# Editing a minibinder against a bacterial CBM11 domain-containing protein

The target is a CBM11 domain-containing protein from bacteria.

Target sequence: MRTSWCVRSLVWIACVAMVSCKPSSTAPSLVRALNPASDAPITQSGVKADDGGWRIDPSAAGSVRLFEIPGDTCEECRLIYRAKLRTDDIKAPAYLEMWVRLPGKGEFFSRGLAAPVQGTTGWASYEIPFFFKKGEKADLVKLNVGFQAPGGALWIKDVELMKGAL

Starting binder sequence: MRLDELTPRERWEFVVRIYRWAKRRIPDEELREDLKFEAYAYIQGRISGPEFLAAAERIAAELEREDPETAAEFRRYVEAVVAAQ

Predicted complex (target, then binder):
């Protein structure tokens, strides 16, 4: 145990009461997991099973629709689209993207804001949220990868849709 | 102001510039996470453009207590991105 950490921790401890809000231990729950052994992407052109997931060779800028999942309801909660991505020579930023259809209200959008996935990168985890208002119920969730240019390849694996607290 | 007339993808393009600036220039992780939450809320139609800008200003005010120069830069950048819309 480092002595300087303990001294800095005393200063840090002055803030601990705010940081340690002891939340309910409600972990996100799995709605759906998708894998190449049992699931086929909706878009097949330029998409194939590879390396424990799918390889996508984007031929244009645009969204590649991978899966459509029946919606799940939760009040004042979030859906979480999570996956691991790796890339080879992706020419412009790519992102996880999700559309959520709310009956009688239309489709609503979420796309990653964090670091863009571009160039050549190793496996890393990415996730994006969708926030539900009270009483909202999705009937369809569309899981995409959005590309801003053709070229290169992107791999996606460990594709999950989760739900959790706001 | 046209922020509420933007399509979902246009809302994303607007806020992604602001969030990426913050990720590079605001060292406080809690402030960056607050901004990220508000940006997602705006993209998803949960808050209006004015509500997002008010949230950005609250974040700037909080940042100003520790780093007034960066807070001033953030305000100017947000204003510039809004003006470009």
């Amino acid at each position: 145990m480092r002595t300087s950490w303990c001294v800095r921790s005393l200063v840090w401890i002055a803030c601990v009461a705010m940081v340690s809000c002891k939340p309910s231990s409600t972990a996100p729950s799995l709605v759906r997991a998708l894998n190449p052994a049992s699931d086929a992407p909706i878009t097949q052109s330029g998409v194939k099973a590879d390396d424990g997931g799918w390889r996508i060779d984007p031929s244009a800028a645009g969204s590649v629709r991978l899966f459509e999942i029946p919606g799940d309801t939760c009040e004042e909660c979030r859906l979480i689209y999570r996956a691991k991505l790796r890339t080879d020579d992706i020419k412009a930023p790519a992102y996880l993207e999700m559309w959520v259809r709310l009956p009688g209200k239309g489709e609503f959008f979420s796309r990653g804001l964090a670091a863009p996935v571009q160039g050549t990168t190793g496996w890393a985890s990415y996730e994006i949220p969708f926030f539900f208002k009270k009483g909202e119920k999705a009937d369809l969730v569309k899981l995409n990868v959005g590309f801003q240019a053709p070229g290169g390849a992107l791999w996606i694996k460990d594709v999950e849709l989760m739900k959790g607290a706001l | 102001m046209r922020l509420d007339e933007l399509t979902p993808r246009e809302r994303w393009e607007f806020v992604v510039r602001i969030y990426r600036w913050a990720k590079r220039r605001i060292p406080d992780e809690e402030l960056r996470e607050d901004l990220k939450f508000e940006a997602y809320a705006y993209i998803q139609g949960r808050i209006s453009g004015p509500e997002f800008l008010a949230a950005a200003e609250r974040i700037a005010a909080e940042l100003e207590r520790e780093d007034p120069e960066t807070a001033a830069e953030f305000r100017r950048y947000v204003e510039a991105v809004v003006a470009a819309q």

None of these binders has been made or tested, so every structure and binding effect below is computed rather than measured.

## Trial 1: arginine 20 to glutamate

The starting binder is our first reference. Its Arg20, in helix 1, hydrogen-bonds to the target's Tyr95 and rests against Pro116. Which binds more tightly, the glutamate variant or the reference?

Prediction: The variant, which becomes the new reference.

Glu20 only grazes the target's Leu113 and Pro116, so contacts do not explain the gain. Removing positive charge from a helix that faces the target's Arg111 may help.

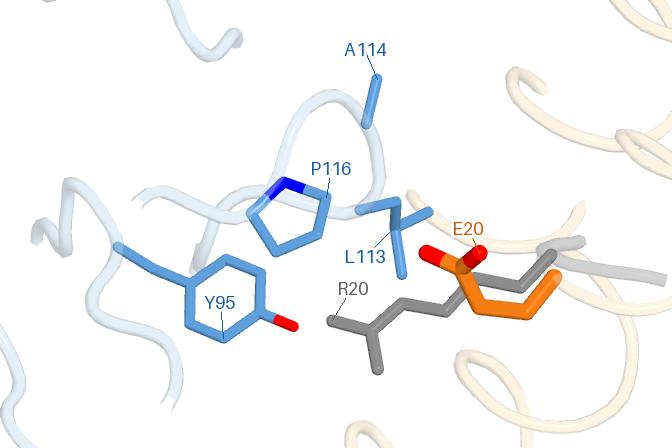
Arginine 20 to glutamate near the target's Tyr95, Leu113 and Pro116, with the old side chain gray, the new one orange and target residues blue. These views use one predicted model apiece and draw its polar contacts as dashes; only those that persist from model to model count as bonds in the text.

## Trial 2: tyrosine 40 to histidine

Tyr40, in binder helix 2, lies against the target's Leu113, Pro129 and Phe131 and hydrogen-bonds to the Leu113 backbone. If you try histidine here, what do you anticipate?

Prediction: A large decline in binding.

The variant has no reliable modelled pose. Histidine is shorter and more polar, and probably cannot both cover this hydrophobic patch and reach the backbone.

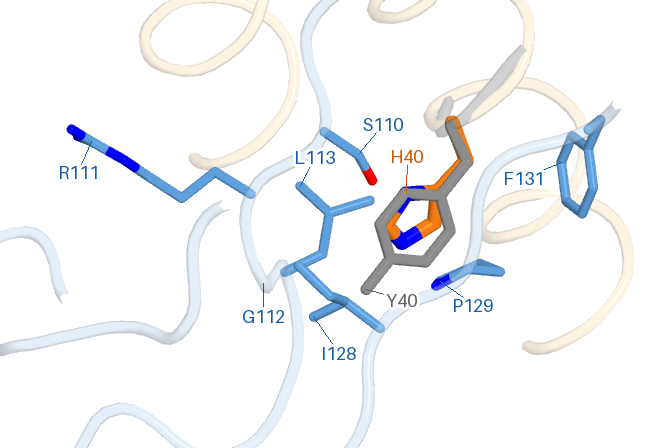
Tyrosine 40 to histidine, overlaid on the reference pose, near the target's Leu113, Pro129 and Phe131.

## Trial 3: glutamate 38 to histidine

Glu38, also in binder helix 2, makes no lasting contact with the target. Does histidine here reduce affinity?

Prediction: Yes, affinity seems to decrease.

His38 makes no lasting contact either, leaving the cause unclear. The lost negative charge or histidine's weaker preference for helices could matter.

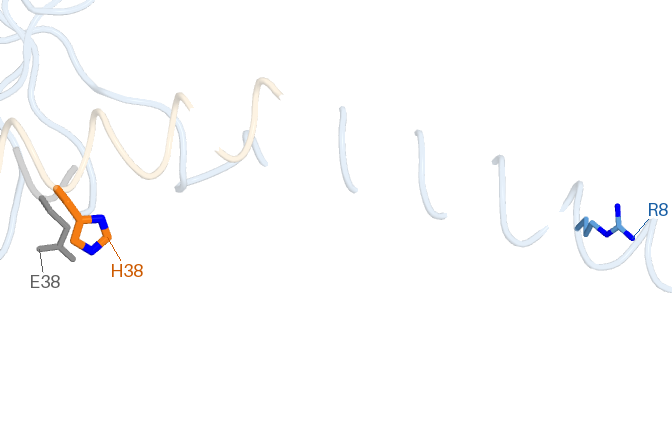
Glutamate 38 to histidine, with the target's Arg8.

## Trial 4: tryptophan 12 to serine

Trp12, in binder helix 1, nestles against the target's Tyr95, Phe109 and Arg111 and hydrogen-bonds to the Gly112 backbone. Which binds more tightly, the serine variant or the reference?

Prediction: The reference, by a wide margin.

Ser12 touches only the target's Arg111. Losing the broad indole ring removes both the aromatic packing and the hydrogen bond, which likely accounts for the drop.

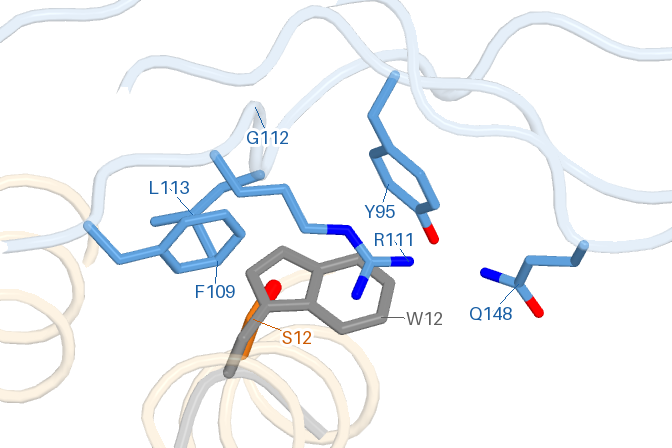
Tryptophan 12 to serine among the target's Tyr95, Phe109, Arg111 and Gly112.

## Trial 5: arginine 46 to tyrosine

Arg46, in the binder loop after helix 2, forms a salt bridge with the target's Glu136 and leans on Phe131 and Lys133. Its backbone hydrogen-bonds to Lys133, although the two positive charges sit close together. What would you expect from tyrosine?

Prediction: A steep decline in binding.

No convincing bound arrangement emerges. Tyrosine would remove the repulsion from Lys133, but the salt bridge and arginine's flexible reach are probably worth more.

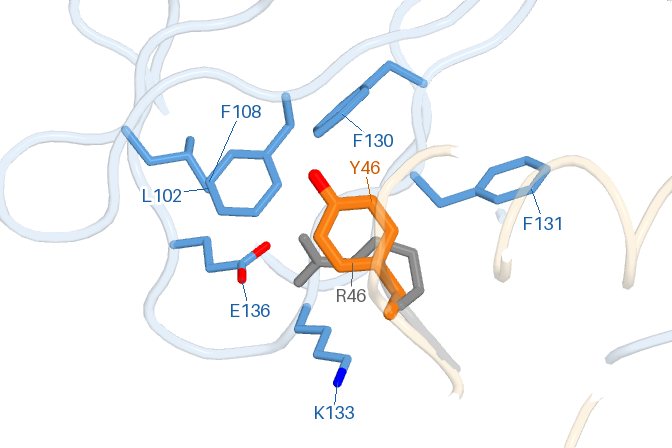
Arginine 46 to tyrosine, overlaid on the reference pose, near the target's Phe131, Lys133 and Glu136.

## Trial 6: phenylalanine 37 to glutamate

Phe37, in binder helix 2, sits against the target's Arg2 and Phe131. Does glutamate here weaken binding?

Prediction: Yes, binding appears weaker.

Glu37 just brushes the target's Arg78 and Phe131. Despite the nearby arginines, a carboxylate seems a poor substitute for a ring pressed against Phe131.

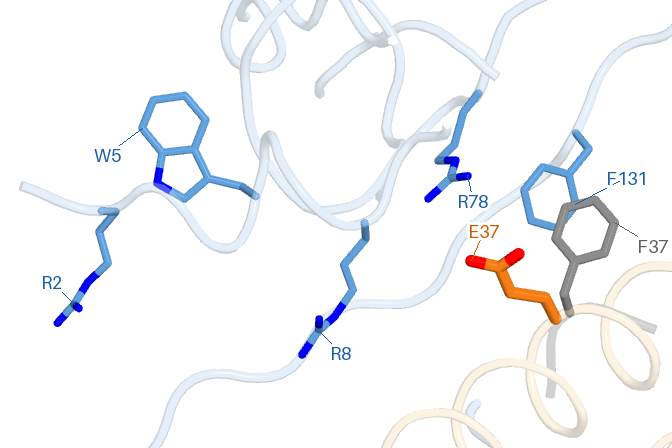
Phenylalanine 37 to glutamate near the target's Arg2, Arg78 and Phe131.

## Trial 7: glutamine 44 to phenylalanine

Gln44, at the end of binder helix 2, hydrogen-bonds to the target's Ser110 and to the backbone of Pro129 and Phe131, while fitting against Ser110 and Phe130. Is the phenylalanine variant or the reference the tighter binder?

Prediction: The reference, by far.

The variant cannot be placed on the target with confidence. Although its neighbors are aromatic, this spot presents polar groups. Glutamine's amide can donate and accept hydrogen bonds, whereas a phenyl ring would probably crowd those groups and leave them unpaired.

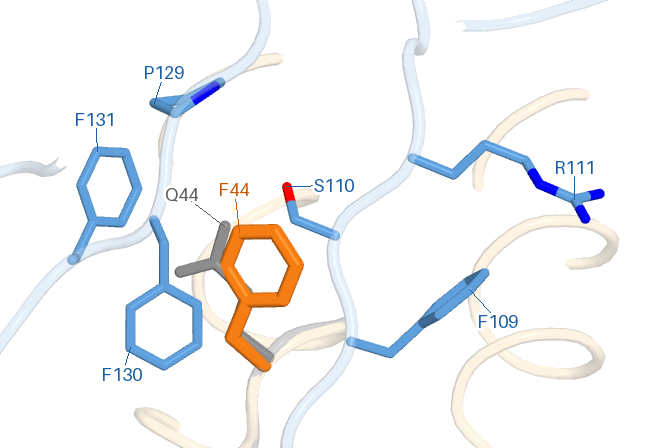
Glutamine 44 to phenylalanine, overlaid on the reference pose, near the target's Ser110, Pro129, Phe130 and Phe131.

## Trial 8: glutamate 33 to aspartate

Glu33, in binder helix 2, has no consistent target contact. If you shorten it to aspartate, keeping the charge, what happens to binding?

Prediction: It declines sharply.

The modelled pose becomes unreliable, and no lost contact explains why. Aspartate is less favorable in helices and might unsettle this one, but that is a guess.

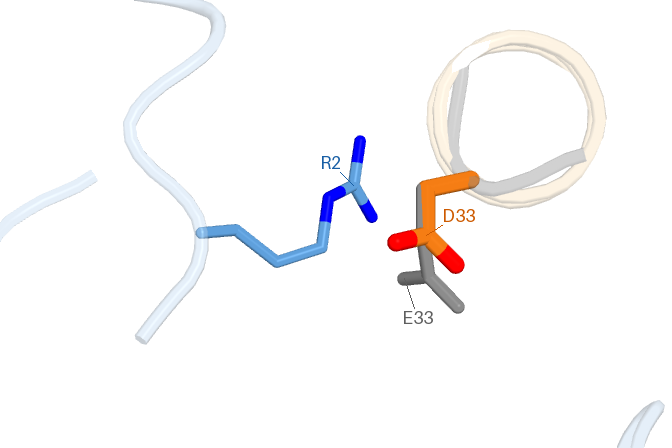
Glutamate 33 to aspartate, overlaid on the reference pose, with the target's Arg2.

## Trial 9: lysine 36 to tryptophan

Lys36, in binder helix 2, lightly touches the target's Leu113. Does tryptophan here reduce affinity?

Prediction: Yes, affinity seems to fall greatly.

There is no dependable pose to inspect. A bulky, rigid ring may not fit beside Leu113, which the binder's Tyr40 and other side chains already surround.

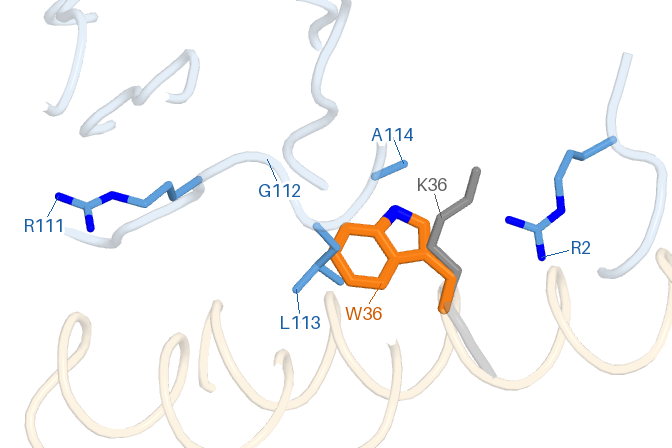
Lysine 36 to tryptophan, overlaid on the reference pose, near the target's Gly112, Leu113 and Ala114.

## Trial 10: glycine 45 to glutamate

Gly45, in the binder loop just past helix 2, makes no regular contact with the target. Which holds the target more tightly, the glutamate variant or the reference?

Prediction: The variant, and it takes over as the reference.

Glu45 lies against the target's Phe108. Next door, the binder's Arg46 gains packing with the target's Phe130 and gives up packing with Lys133. The benefit plausibly comes from having a side chain long enough to reach Phe108; whether the charge matters is untested.

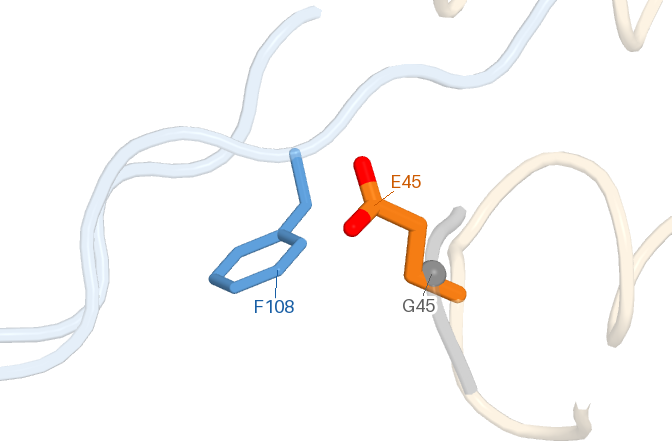
Glycine 45 to glutamate beside the target's Phe108.

## Trial 11: valine 16 to asparagine

Val16, in binder helix 1, presses against the target's Leu113. What outcome would you anticipate from asparagine?

Prediction: A large decline in binding.

The variant finds no trustworthy pose. Asparagine is close to valine in size, but its polar amide likely pairs badly with a leucine side chain, which offers no hydrogen bonds.

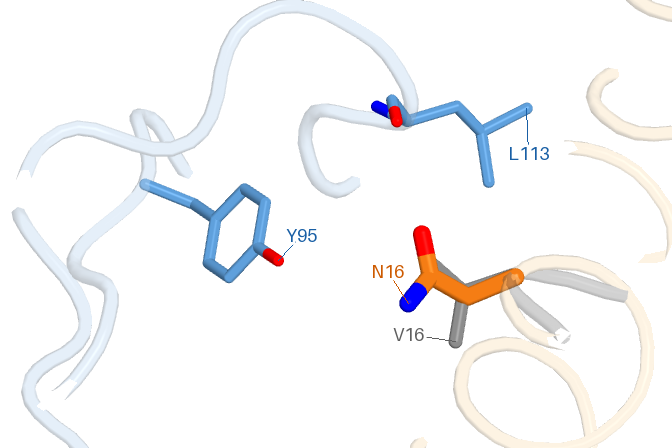
Valine 16 to asparagine, overlaid on the reference pose, near the target's Tyr95 and Leu113.

## Trial 12: alanine 72 to arginine

Ala72, in binder helix 4, sits away from the target. Does arginine here reduce affinity?

Prediction: No, affinity seems steady, and the reference stays.

Arg72 does not engage the target either. Its extra length and charge are presumably accommodated by solvent.

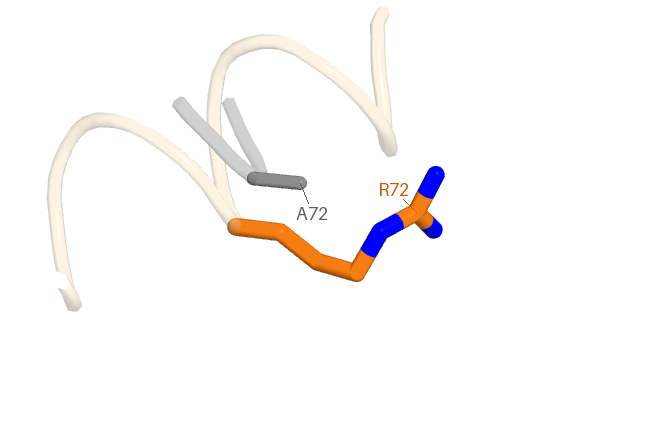
Alanine 72 to arginine, with no target residue close enough to draw.

## Trial 13: tyrosine 40 to serine

In the current reference, the binder's Tyr40 covers the target's Gly112, Leu113, Pro129 and Phe131 and still hydrogen-bonds to the Leu113 backbone. Which binds more tightly, the serine variant or the reference?

Prediction: The reference, by a long way.

As with histidine, the pose is uncertain. Serine has a hydroxyl too, but without the ring it probably neither reaches the backbone nor fills the space.

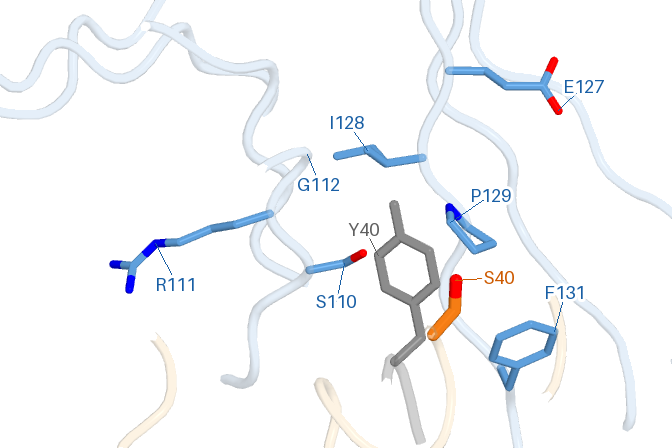
Tyrosine 40 to serine near the target's Gly112, Pro129 and Phe131.

## Trial 14: phenylalanine 37 to tyrosine

The binder's Phe37 now rests on the target's Phe131 alone. If you add a hydroxyl by making it tyrosine, what do you expect?

Prediction: Essentially no change in binding, so Phe37 stays.

Tyr37 keeps the Phe131 contact, while the binder's Arg46 trades packing on the target's Phe130 for Lys133. Set beside the glutamate result, this suggests that the ring is what counts at position 37.

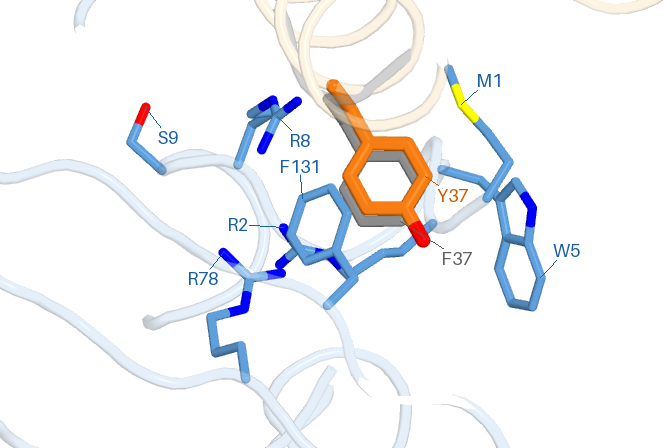
Phenylalanine 37 to tyrosine near the target's Arg2, Arg78 and Phe131.

## Trial 15: tyrosine 40 to asparagine

The binder's Tyr40 bridges the target's Gly112–Leu113 loop and the strand carrying Pro129 and Phe131. Does asparagine here lower affinity?

Prediction: Yes, affinity appears to drop steeply.

Again no reliable pose emerges. Histidine, serine and asparagine can all form hydrogen bonds, so the missing ingredient is likely tyrosine's reach and broad nonpolar face.

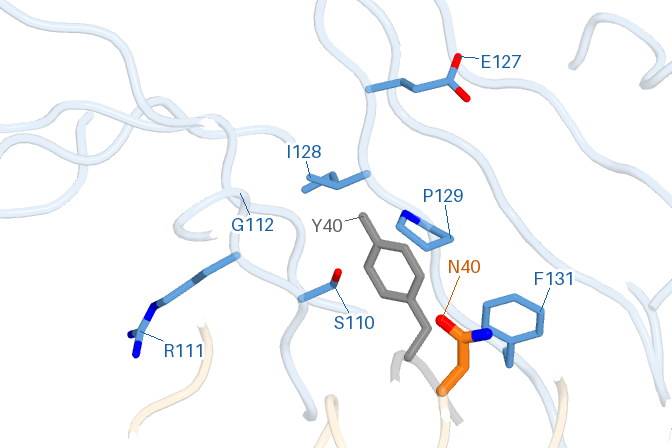
Tyrosine 40 to asparagine near the target's Gly112, Pro129 and Phe131.

## Trial 16: glutamate 62 to serine

Glu62, in binder helix 3, only skims the target's Met1. Which binds more tightly, the serine variant or the reference?

Prediction: Neither; they look equivalent, and the reference is kept.

Ser62 has no lasting target contact, so the brush with Met1 apparently contributes little.

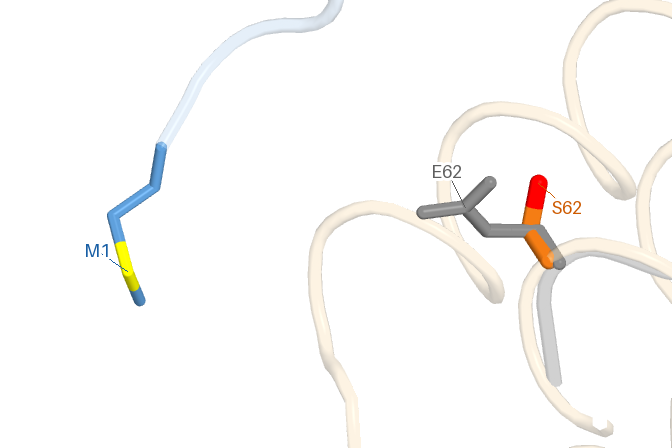
Glutamate 62 to serine, with the target's Met1.

## Trial 17: glutamate 62 to proline

The binder's Glu62 is still in place, with its faint contact to the target's Met1. What would you anticipate from proline?

Prediction: A severe decline in binding.

The variant has no well-defined pose. Since serine is tolerated, losing the glutamate is unlikely to be the cause. Proline lacks the backbone NH that a helix relies on and probably distorts helix 3.

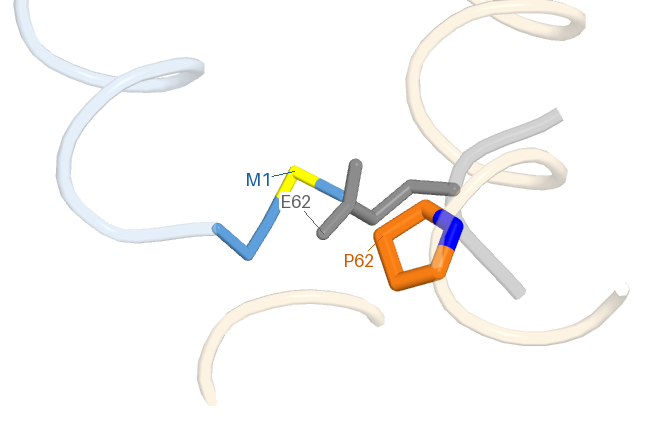
Glutamate 62 to proline, overlaid on the reference pose, with the target's Met1.

## Trial 18: glutamate 30 to aspartate

Glu30, early in binder helix 2, lies against the target's Met1. Does aspartate here reduce affinity?

Prediction: No, affinity seems unchanged, and Glu30 is retained.

Asp30 loses the Met1 contact at no evident cost. The contrast with position 33 may arise because aspartate is better tolerated near the start of a helix.

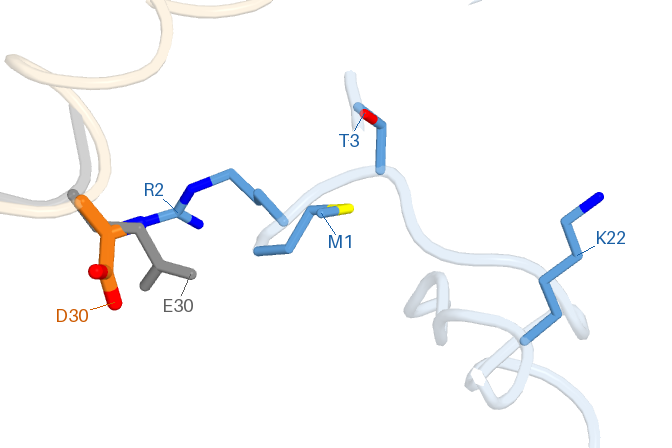
Glutamate 30 to aspartate near the target's Met1, Arg2 and Thr3.

## The best design

The best design carries two edits, arginine 20 to glutamate and glycine 45 to glutamate. It is predicted to bind far better than the starting binder, with a confidently modelled interface.

Final binder sequence: MRLDELTPRERWEFVVRIYEWAKRRIPDEELREDLKFEAYAYIQERISGPEFLAAAERIAAELEREDPETAAEFRRYVEAVVAAQ

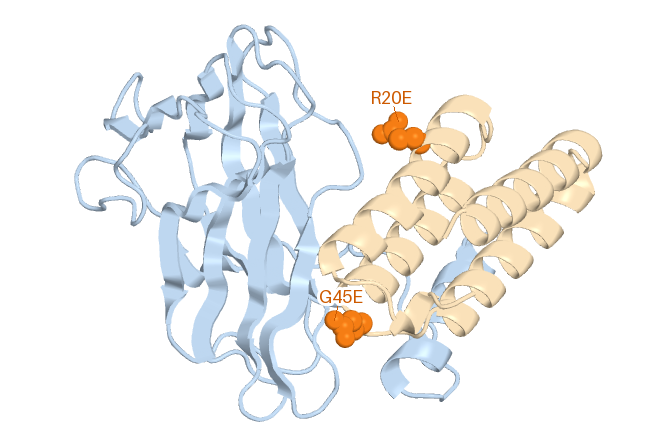
The final complex, with the target pale blue, the binder pale orange and the side chains that differ from the start as orange spheres.

## What this target wants from a binder

The predictions favor large aromatic side chains on either side of the target's Gly112–Leu113 loop. The binder's Trp12 covers Tyr95, Phe109 and Arg111, its Tyr40 spans Leu113, Pro129 and Phe131, and both hydrogen-bond to the loop's backbone. They also favor a nonpolar residue at binder position 16 against Leu113, and phenylalanine or tyrosine at 37 against Phe131. The binder's Pro8, Tyr19, Ala41 and Ile43 add packing, though no trial tests them.

Among polar binder residues, the predictions favor Gln44 for its hydrogen bonds to the target's Ser110 and nearby backbone, and Arg46 for its salt bridge to Glu136. Glutamate is preferred to glycine at 45, where it reaches the target's Phe108, and to arginine at 20, for less obvious reasons.

The modelled results argue against smaller or more polar replacements at binder positions 12, 16 and 40, glutamate at 37, aromatic rings at 36, 44 and 46, and proline at 62. Positions 30, 62 and 72 accept aspartate, serine and arginine respectively, but having little contact does not make a position free to change: aspartate at 33 and histidine at 38 are both predicted to weaken binding.